# Fitting a nanobody to the side of a helix bundle

How do you grip a surface where oily and charged side chains lie side by side? Covering a leucine is usually rewarding, but covering a glutamate or a lysine strips away water, and the binder has to offer something in return. That is the problem posed by our target, a four-helix bundle protein from Chitinophagaceae, whose sequence here may be just one domain.

The target: MFLQLNHQKLHAYTLSRLLVKECYIVVKRFPPDERFALIQQIKRASLSVCLNIAEGASRKSEQERKRFYEIARGSIVEIDAAFDLANDLGYCSETDVTNLSPLMKQTFAILSKLITMDTGSPNFRNP

The starting nanobody: QVQLVESGGGLVQPGRSLRLSCAASGYTLSNQFIAWYRQAPGKQRELVASIITRNLTDYADSVKGRFTISRDNGKNTVYLQMNSLKPEDTAVYYCNVAVDDYWGQGTQVTVSS

Co-folded model of the target and the binder:
């Protein structure tokens, strides 16, 4: 909002912001008993995706950027597992998560590309 | 082989409208993060609008309320409806598939006062 940072990282950041918003919407359907359990875990993991993408994008070192992007991708895996549990417990249906599915898949994919491109290989990101 | 083809550009007067199309072959656009970028002479390429699926869209502040991105999955095509065009909108417009980093060749939009 205030700093207008590098555009090449903004696809992942744009996706992650939408992912956070959608996670917050879906967990409203969960029972109040989960407020400090599954709901809290999903919210925390979703924020971690977004904040670690932002932190990684600010780093000069490719090794440091990769580290933050790996943390962000790991948080997506946490969200995925948490929604498996939510489904097992009957808290949400496939219609409740229709918007989450493409956000999860696309954010995971773009982070995976960013992590691989930062391996120190010869400059192969030319097409 | 993947191909993205932009069309619908042209020369228009300020205040008029254009609709850009990005048709894909060899790649399915549904549920993909698709973006429109633009590049004016001597400037860096900038993000204009993006779509993921259905109602999940985003816009640059400079085009909010004037431009609309949409997708027709049956035609495997993404559109950019550009209303109330201004001279500042003059640029080459590019379609992009973000994850796999596919780009079209671009279509020129010129808004002449």
């Amino acid at each position: 909002m205030f700093l207008q940072l590098n555009h090449q990282k903004l696809h992942a950041y744009t996706l992650s912001r939408l992912l956070v918003k959608e996670c917050y919407i879906v967990v409203k359907r969960f029972p109040p008993d989960e407020r400090f359990a599954l709901i809290q875990q999903i919210k925390r993991a979703s924020l971690s995706v977004c904040l670690n993408i932002a932190e990684g994008a600010s780093r000069k070192s490719e090794q440091e950027r990769k580290r933050f992007y790996e943390i962000a991708r790991g948080s997506i895996v946490e969200i995925d597992a948490a929604f498996d549990l939510a489904n097992d417990l009957g808290y949400c249906s496939e219609t409740d998560v229709t918007n989450l599915s493409p956000l999860m898949k696309q954010t995971f994919a773009i982070l995976s590309k960013l992590i691989t491109m930062d391996t120190g290989s010869p400059n192969f990101r030319n097409p | 082989q993947v191909q993205l083809v932009e069309s619908g550009g042209g020369l228009v007067q300020p205040g008029r409208s254009l609709r850009l199309s990005c048709a894909a072959s060899g790649y399915t656009l549904s549920n993909q993060f698709i973006a429109w970028y633009r590049q004016a002479p001597g400037k860096q390429r900038e993000l204009v609008a993006s779509i993921i699926t259905r109602n999940l869209t985003d816009y640059a502040d400079s085009v909010k309320g004037r431009f609309t991105i949409s997708r027709d999955n049956g035609k495997n095509t993404v559109y950019l409806q550009m209303n109330s065009l201004k001279p500042e909108d003059t640029a080459v417009y590019y379609c992009n598939v973000a994850v796999d980093d596919y780009w079209g060749q671009g279509t020129q939009v010129t808004v002449s006062s």

The complexes you will meet are all predicted, and every verdict on binding comes from computation rather than measurement. Residues are numbered straight along each chain, without an antibody numbering scheme. A script chooses the changes, always in the nanobody, and each mutant is compared with the best so far, which I'll call the working design.

At the outset, the nanobody's F33 in CDR1 lies across the target's H11, T14 and L15. In CDR2, I52 and L56 cover a patch around the target's L103. In CDR3, A98 rests on the target's H11, and D100 forms a salt bridge with the target's K113.

## CDR3 and its partner loops

We begin with N31Y+A98V, which ranks lower than the starting design. In CDR1, N31 only grazes the target's P102 and Q106, while A98 sits directly against the target's H11. Both replacements add bulk, so crowding is plausible, but the mutant has no reliable modelled position in which to check.

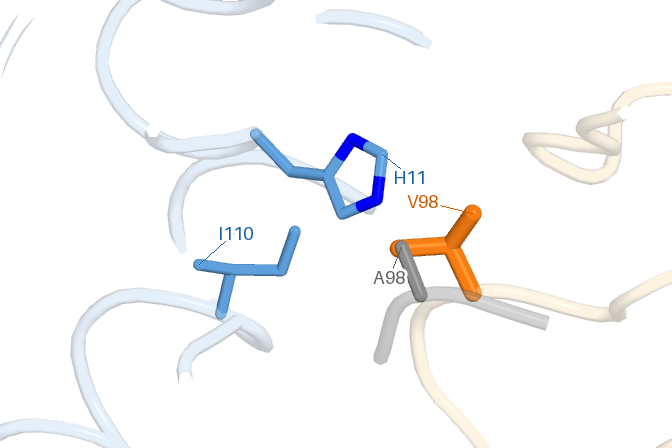
A98V beside the target's H11 and I110, with the old side chain in gray, the new one in orange and target residues in blue. Only one of the repeated predictions is pictured each time, with dashes for its possible hydrogen bonds; the description keeps to bonds found in a majority of the models.

I52L+A98Y also comes out behind in the prediction. The first change moves a branch point in a side chain touching the target's L15, P102 and L103; the second replaces a methyl with a whole ring. The complex becomes uncertain, and we cannot apportion the blame.

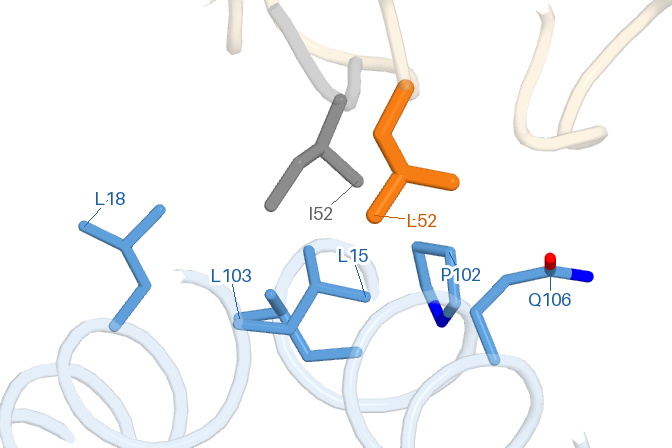
I52L among the target's L15, L18, P102, L103 and Q106.

Next is A98S+V99L, predicted to be damaging. It puts a hydroxyl at the alanine's position and lengthens the CDR3 valine that touches the target's Q106 and A109. These are modest substitutions, yet together they leave no convincing docked arrangement.

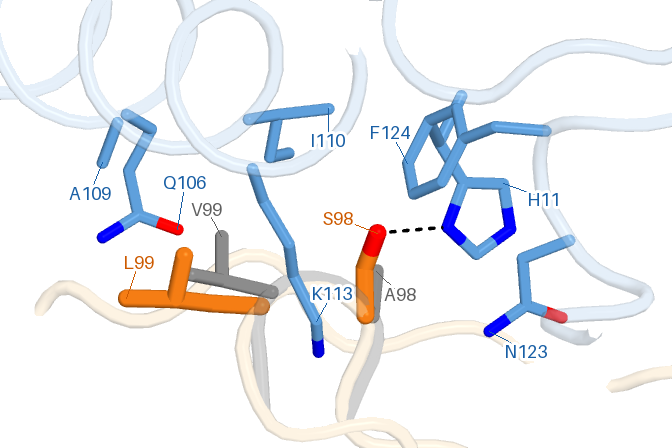
A98S+V99L near the target's H11, Q106, A109, I110 and K113.

V99L+D100Y ranks lower too. Tyrosine cannot supply the negative charge that D100 presents to the target's K113, which may matter. But the leucine comes with it and the placement is again unreliable, so we still have our starting design.

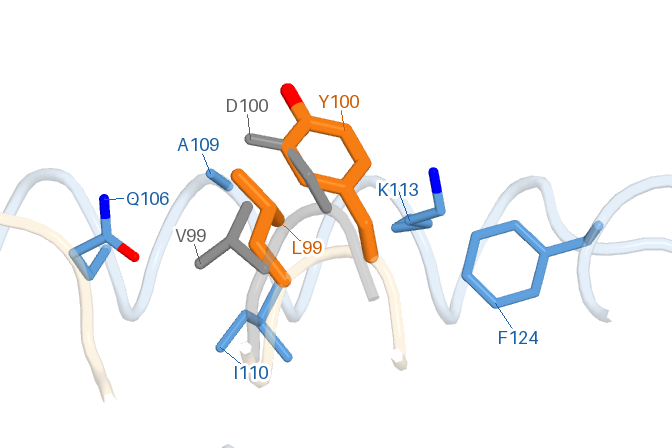
V99L+D100Y near the target's Q106, A109, I110 and K113.

## The CDR2 tip and the base of CDR3

Now take N55R+L56Y in CDR2, which comes out ahead in the prediction. N55 has no steady partner, whereas the arginine forms a salt bridge with the target's E22 and leans on the target's N99. L56 touches the target's N99 and L103; the tyrosine keeps L103, extends over L18, K21 and E22, and hydrogen-bonds to E22.

I read this as a good match for a mixed surface, with a ring covering carbon and polar tips meeting the glutamate. The nanobody also shifts, so that its N31 gains a backbone hydrogen bond to the target's Q106 while its Q32 loses a bond to that residue. The credit belongs to the pair, and both changes enter the working design.

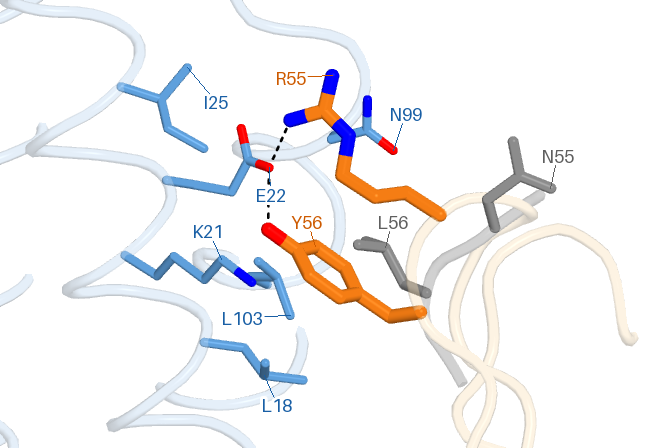
N55R+L56Y with the target's L18, K21, E22, N99 and L103.

What about A98S alone? It ranks far lower. The alanine's methyl lies against the target's H11, and with serine the complex can no longer be placed with confidence. Perhaps a hydroxyl here gives up water without finding a partner.

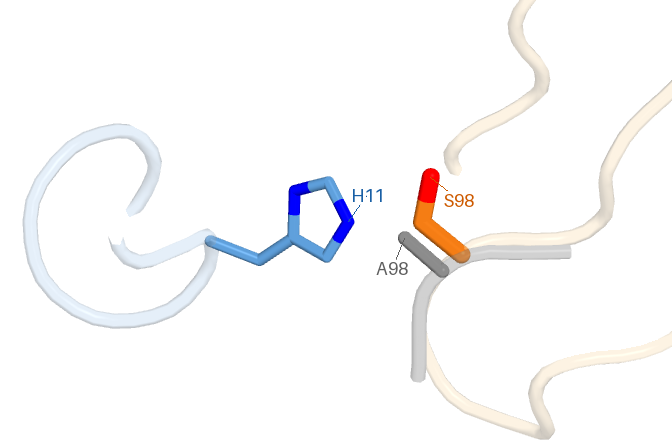
A98S next to the target's H11.

A98G is likewise predicted to be very damaging. Glycine hardly reaches the target's H11, and a new contact between the nanobody's I52 and the target's P102 does not compensate. Taken with serine, this suggests that the spot suits a small nonpolar group, though glycine may also loosen the loop.

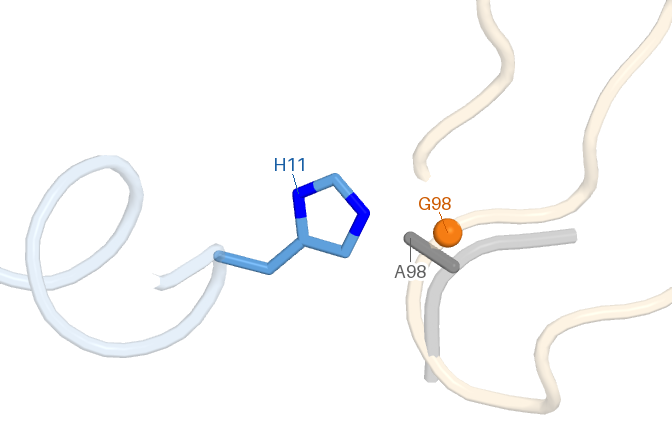
A98G next to the target's H11.

## The surface around the target's H11 and Q106

F33Y, in CDR1, is predicted to be advantageous. Both rings lie on the target's H11, T14 and L15, and both residues hold a backbone hydrogen bond to the target's Q106. The added hydroxyl has no evident partner, so the contacts don't explain the gain. Y33 joins the working design.

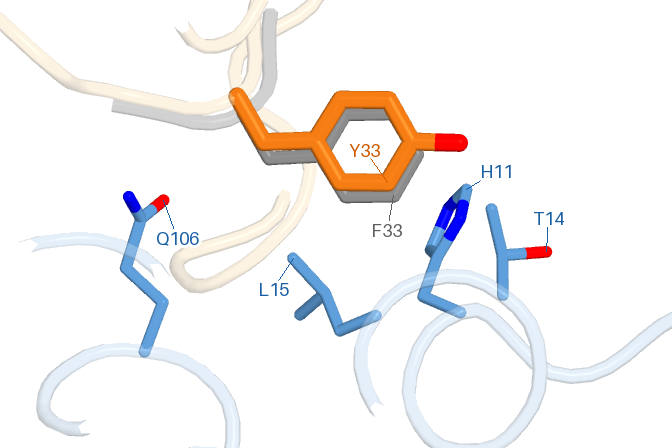
F33Y with the target's H11, T14, L15 and Q106.

In CDR3, V99E ranks higher. By now the valine touches the target's Q106 and I110, with a backbone hydrogen bond to K113. Glutamate keeps that bond, touches A109 and hydrogen-bonds to Q106, so a polar partner seems to suit the glutamine's amide. Elsewhere, the nanobody's I52 gains contact with the target's L15 and P102, and framework R45 meets the target's P127, although N31 loses its backbone bond and Y33 leaves the target's T14. We keep E99.

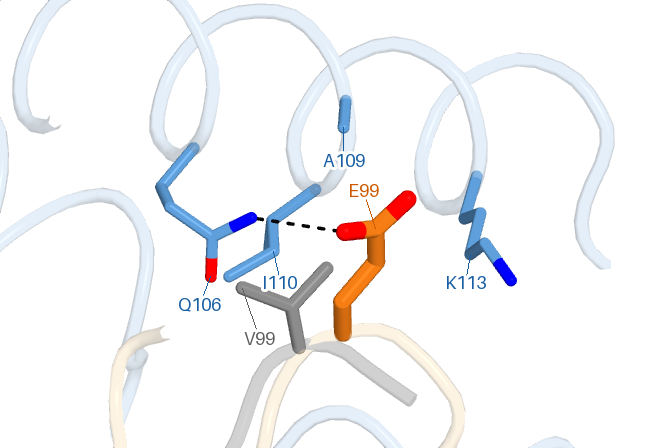
V99E with the target's Q106, A109, I110 and K113.

Y56N+D58Y, both in CDR2, comes out behind in the prediction. Asparagine still hydrogen-bonds to the target's E22 and touches L18 and L103, but it covers neither K21 nor E22 as the ring does. Position 58 goes from brushing the target's R125 to resting on T14, and the nanobody's Y37 and N96 gain hydrogen bonds to the target's H11. New bonds, then, need not mean a better design. The lost ring may be the cost, but the two changes aren't separated.

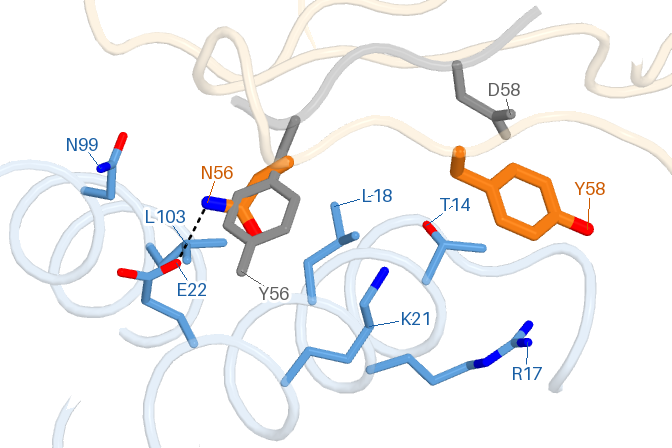
Y56N+D58Y near the target's T14, L18, K21, E22 and L103.

With A98G+E99P, the prediction falls far behind. Glycine leaves the target's H11, and proline trades the glutamate's contacts, both hydrogen bonds included, for one with the target's K105. The nanobody moves, and its Y33 loses the backbone bond to the target's Q106, even as its D101 finds the target's K113. Proline restricts a backbone and has no amide hydrogen, but glycine alone is already very costly, so proline's share is unknown.

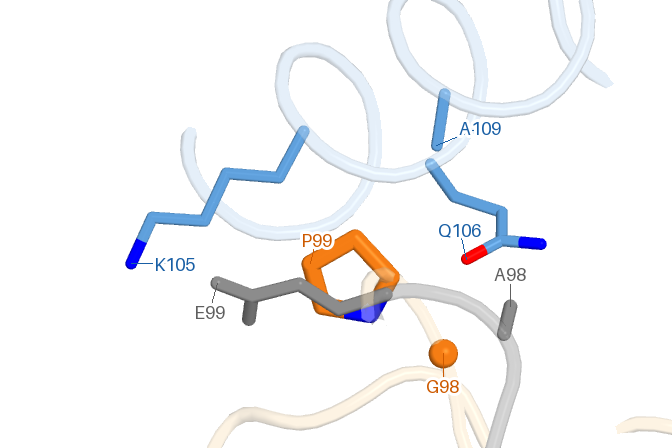
A98G+E99P near the target's K105, Q106 and A109, with the old binder laid onto the new pose.

## The contact faces of CDR1 and CDR2

Q32L+Y56M ranks far lower. Q32 in CDR1 has only a glancing contact with the target's Q106, whereas Y56 covers a broad patch and hydrogen-bonds to the target's E22. Methionine offers neither ring nor hydroxyl, making it a natural suspect, but with two changes and no dependable complex that remains a guess.

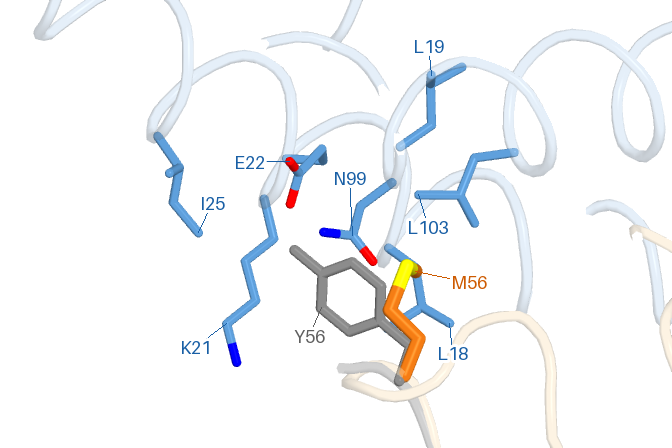
Y56M near the target's L18, K21, E22 and L103, with the variant laid onto the earlier design's pose.

Q32N, which shortens that CDR1 side chain by one carbon, is predicted to be damaging. Curiously, asparagine sits against the target's Q106 and hydrogen-bonds to it, where glutamine scarcely makes contact. The visible contacts give no reason for this result.

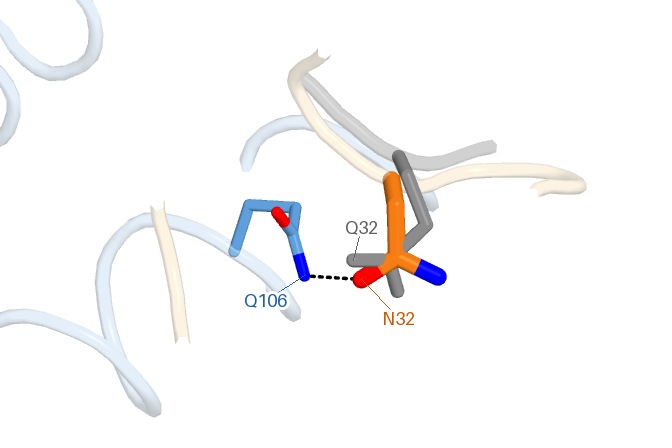
Q32N beside the target's Q106.

Back at the CDR2 tip, R55Q ranks lower. Glutamine hydrogen-bonds to the target's N99 but gives up the salt bridge to E22, and the nanobody's T53 loses its own bond to that N99. Here we have position 55 in isolation, and the arginine's charge and reach appear to be worth having.

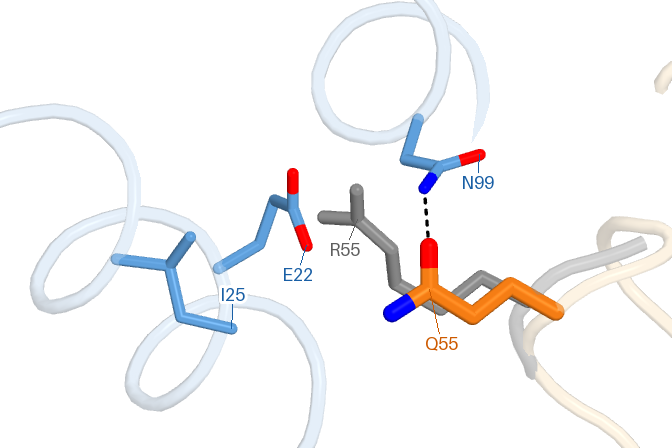
R55Q with the target's E22, I25 and N99.

For Y33L, the predicted damage is large. Leucine retains the target's H11 and L15 and the backbone bond to Q106, but no longer lies against Q106. The nanobody's I52 also loses the target's L15, and framework R45 and W103 lose the target's P127. Since phenylalanine supports the earlier designs and tyrosine improves on it, I infer that a broad, flat ring helps seat the surrounding interface.

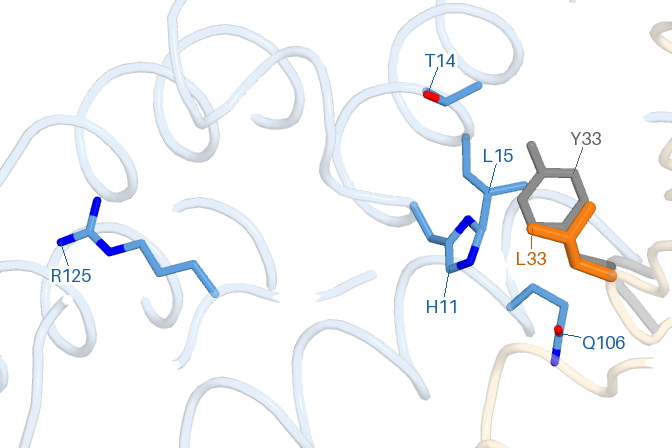
Y33L with the target's H11, T14, L15 and Q106.

T53A comes out far behind in the prediction. This CDR2 threonine hydrogen-bonds to the target's N99 and nestles against both N99 and P102. Alanine lacks its hydroxyl and its extra methyl, and no trustworthy arrangement emerges. Threonine probably suits the spot by serving an amide and a proline ring at once.

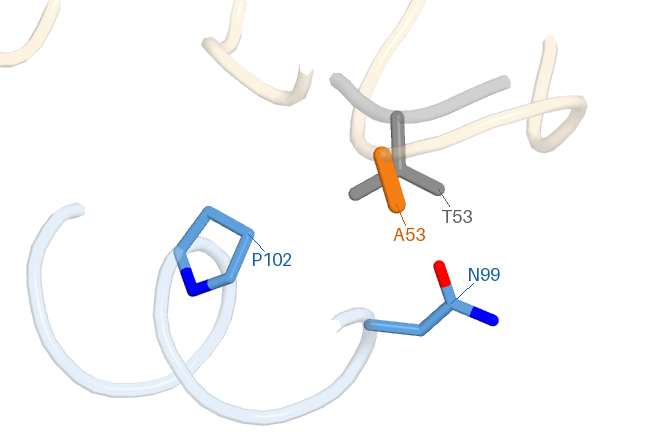
T53A beside the target's N99 and P102.

I52L on its own ranks lower. Both isomers touch the target's L15, P102, L103 and Q106, but with leucine the nanobody's T53 loses its hold on the target's N99, and N31 leaves the target's P102. Gains at the target's H11 and I110 don't make up for that. Isoleucine's branch close to the backbone may help position its neighbour in the loop.

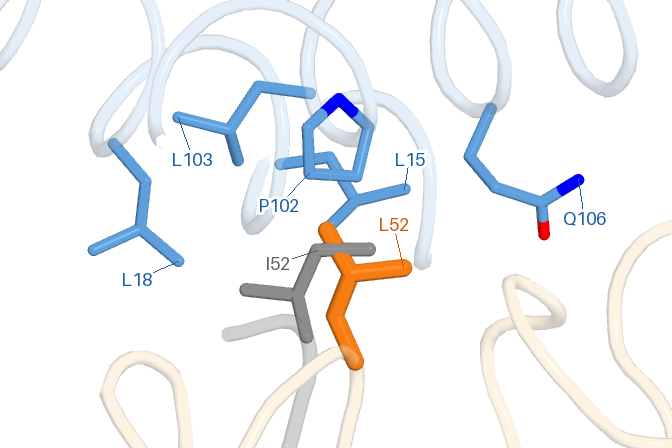
I52L among the target's L15, L18, P102, L103 and Q106.

## The whole interface

The best design overall carries F33Y+N55R+L56Y+V99E. It ranks far higher than the start, and its interface is predicted with confidence.

Its sequence: QVQLVESGGGLVQPGRSLRLSCAASGYTLSNQYIAWYRQAPGKQRELVASIITRRYTDYADSVKGRFTISRDNGKNTVYLQMNSLKPEDTAVYYCNVAEDDYWGQGTQVTVSS

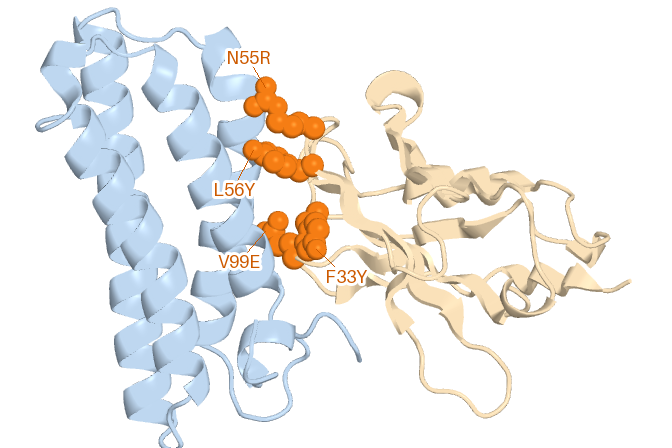
The whole final complex, with the target in pale blue, the binder in pale orange and the side chains that differ from the start as orange spheres.

So what does this target want? Across its H11, L15, P102 and L103, the predictions favor closely fitted nonpolar surface from the nanobody: an aromatic ring at 33, preferably tyrosine, isoleucine at 52 and alanine at 98. Around that patch they favor polar partners, with arginine at 55 and tyrosine at 56 for the target's E22, threonine at 53 for its N99, and glutamate at 99 for its Q106. The nanobody's D100 pairs with the target's K113, and framework Y37, R45 and W103 meet the target's tail around P127, though none of these four is tested alone.

The predictions argue most strongly against serine or glycine at nanobody position 98, leucine at 33 and alanine at 53. They also disfavor neutral glutamine at 55, and even the conservative Q32N and I52L. On this surface, an extra modelled hydrogen bond is a poor guide unless the neighbouring side chains keep their fit.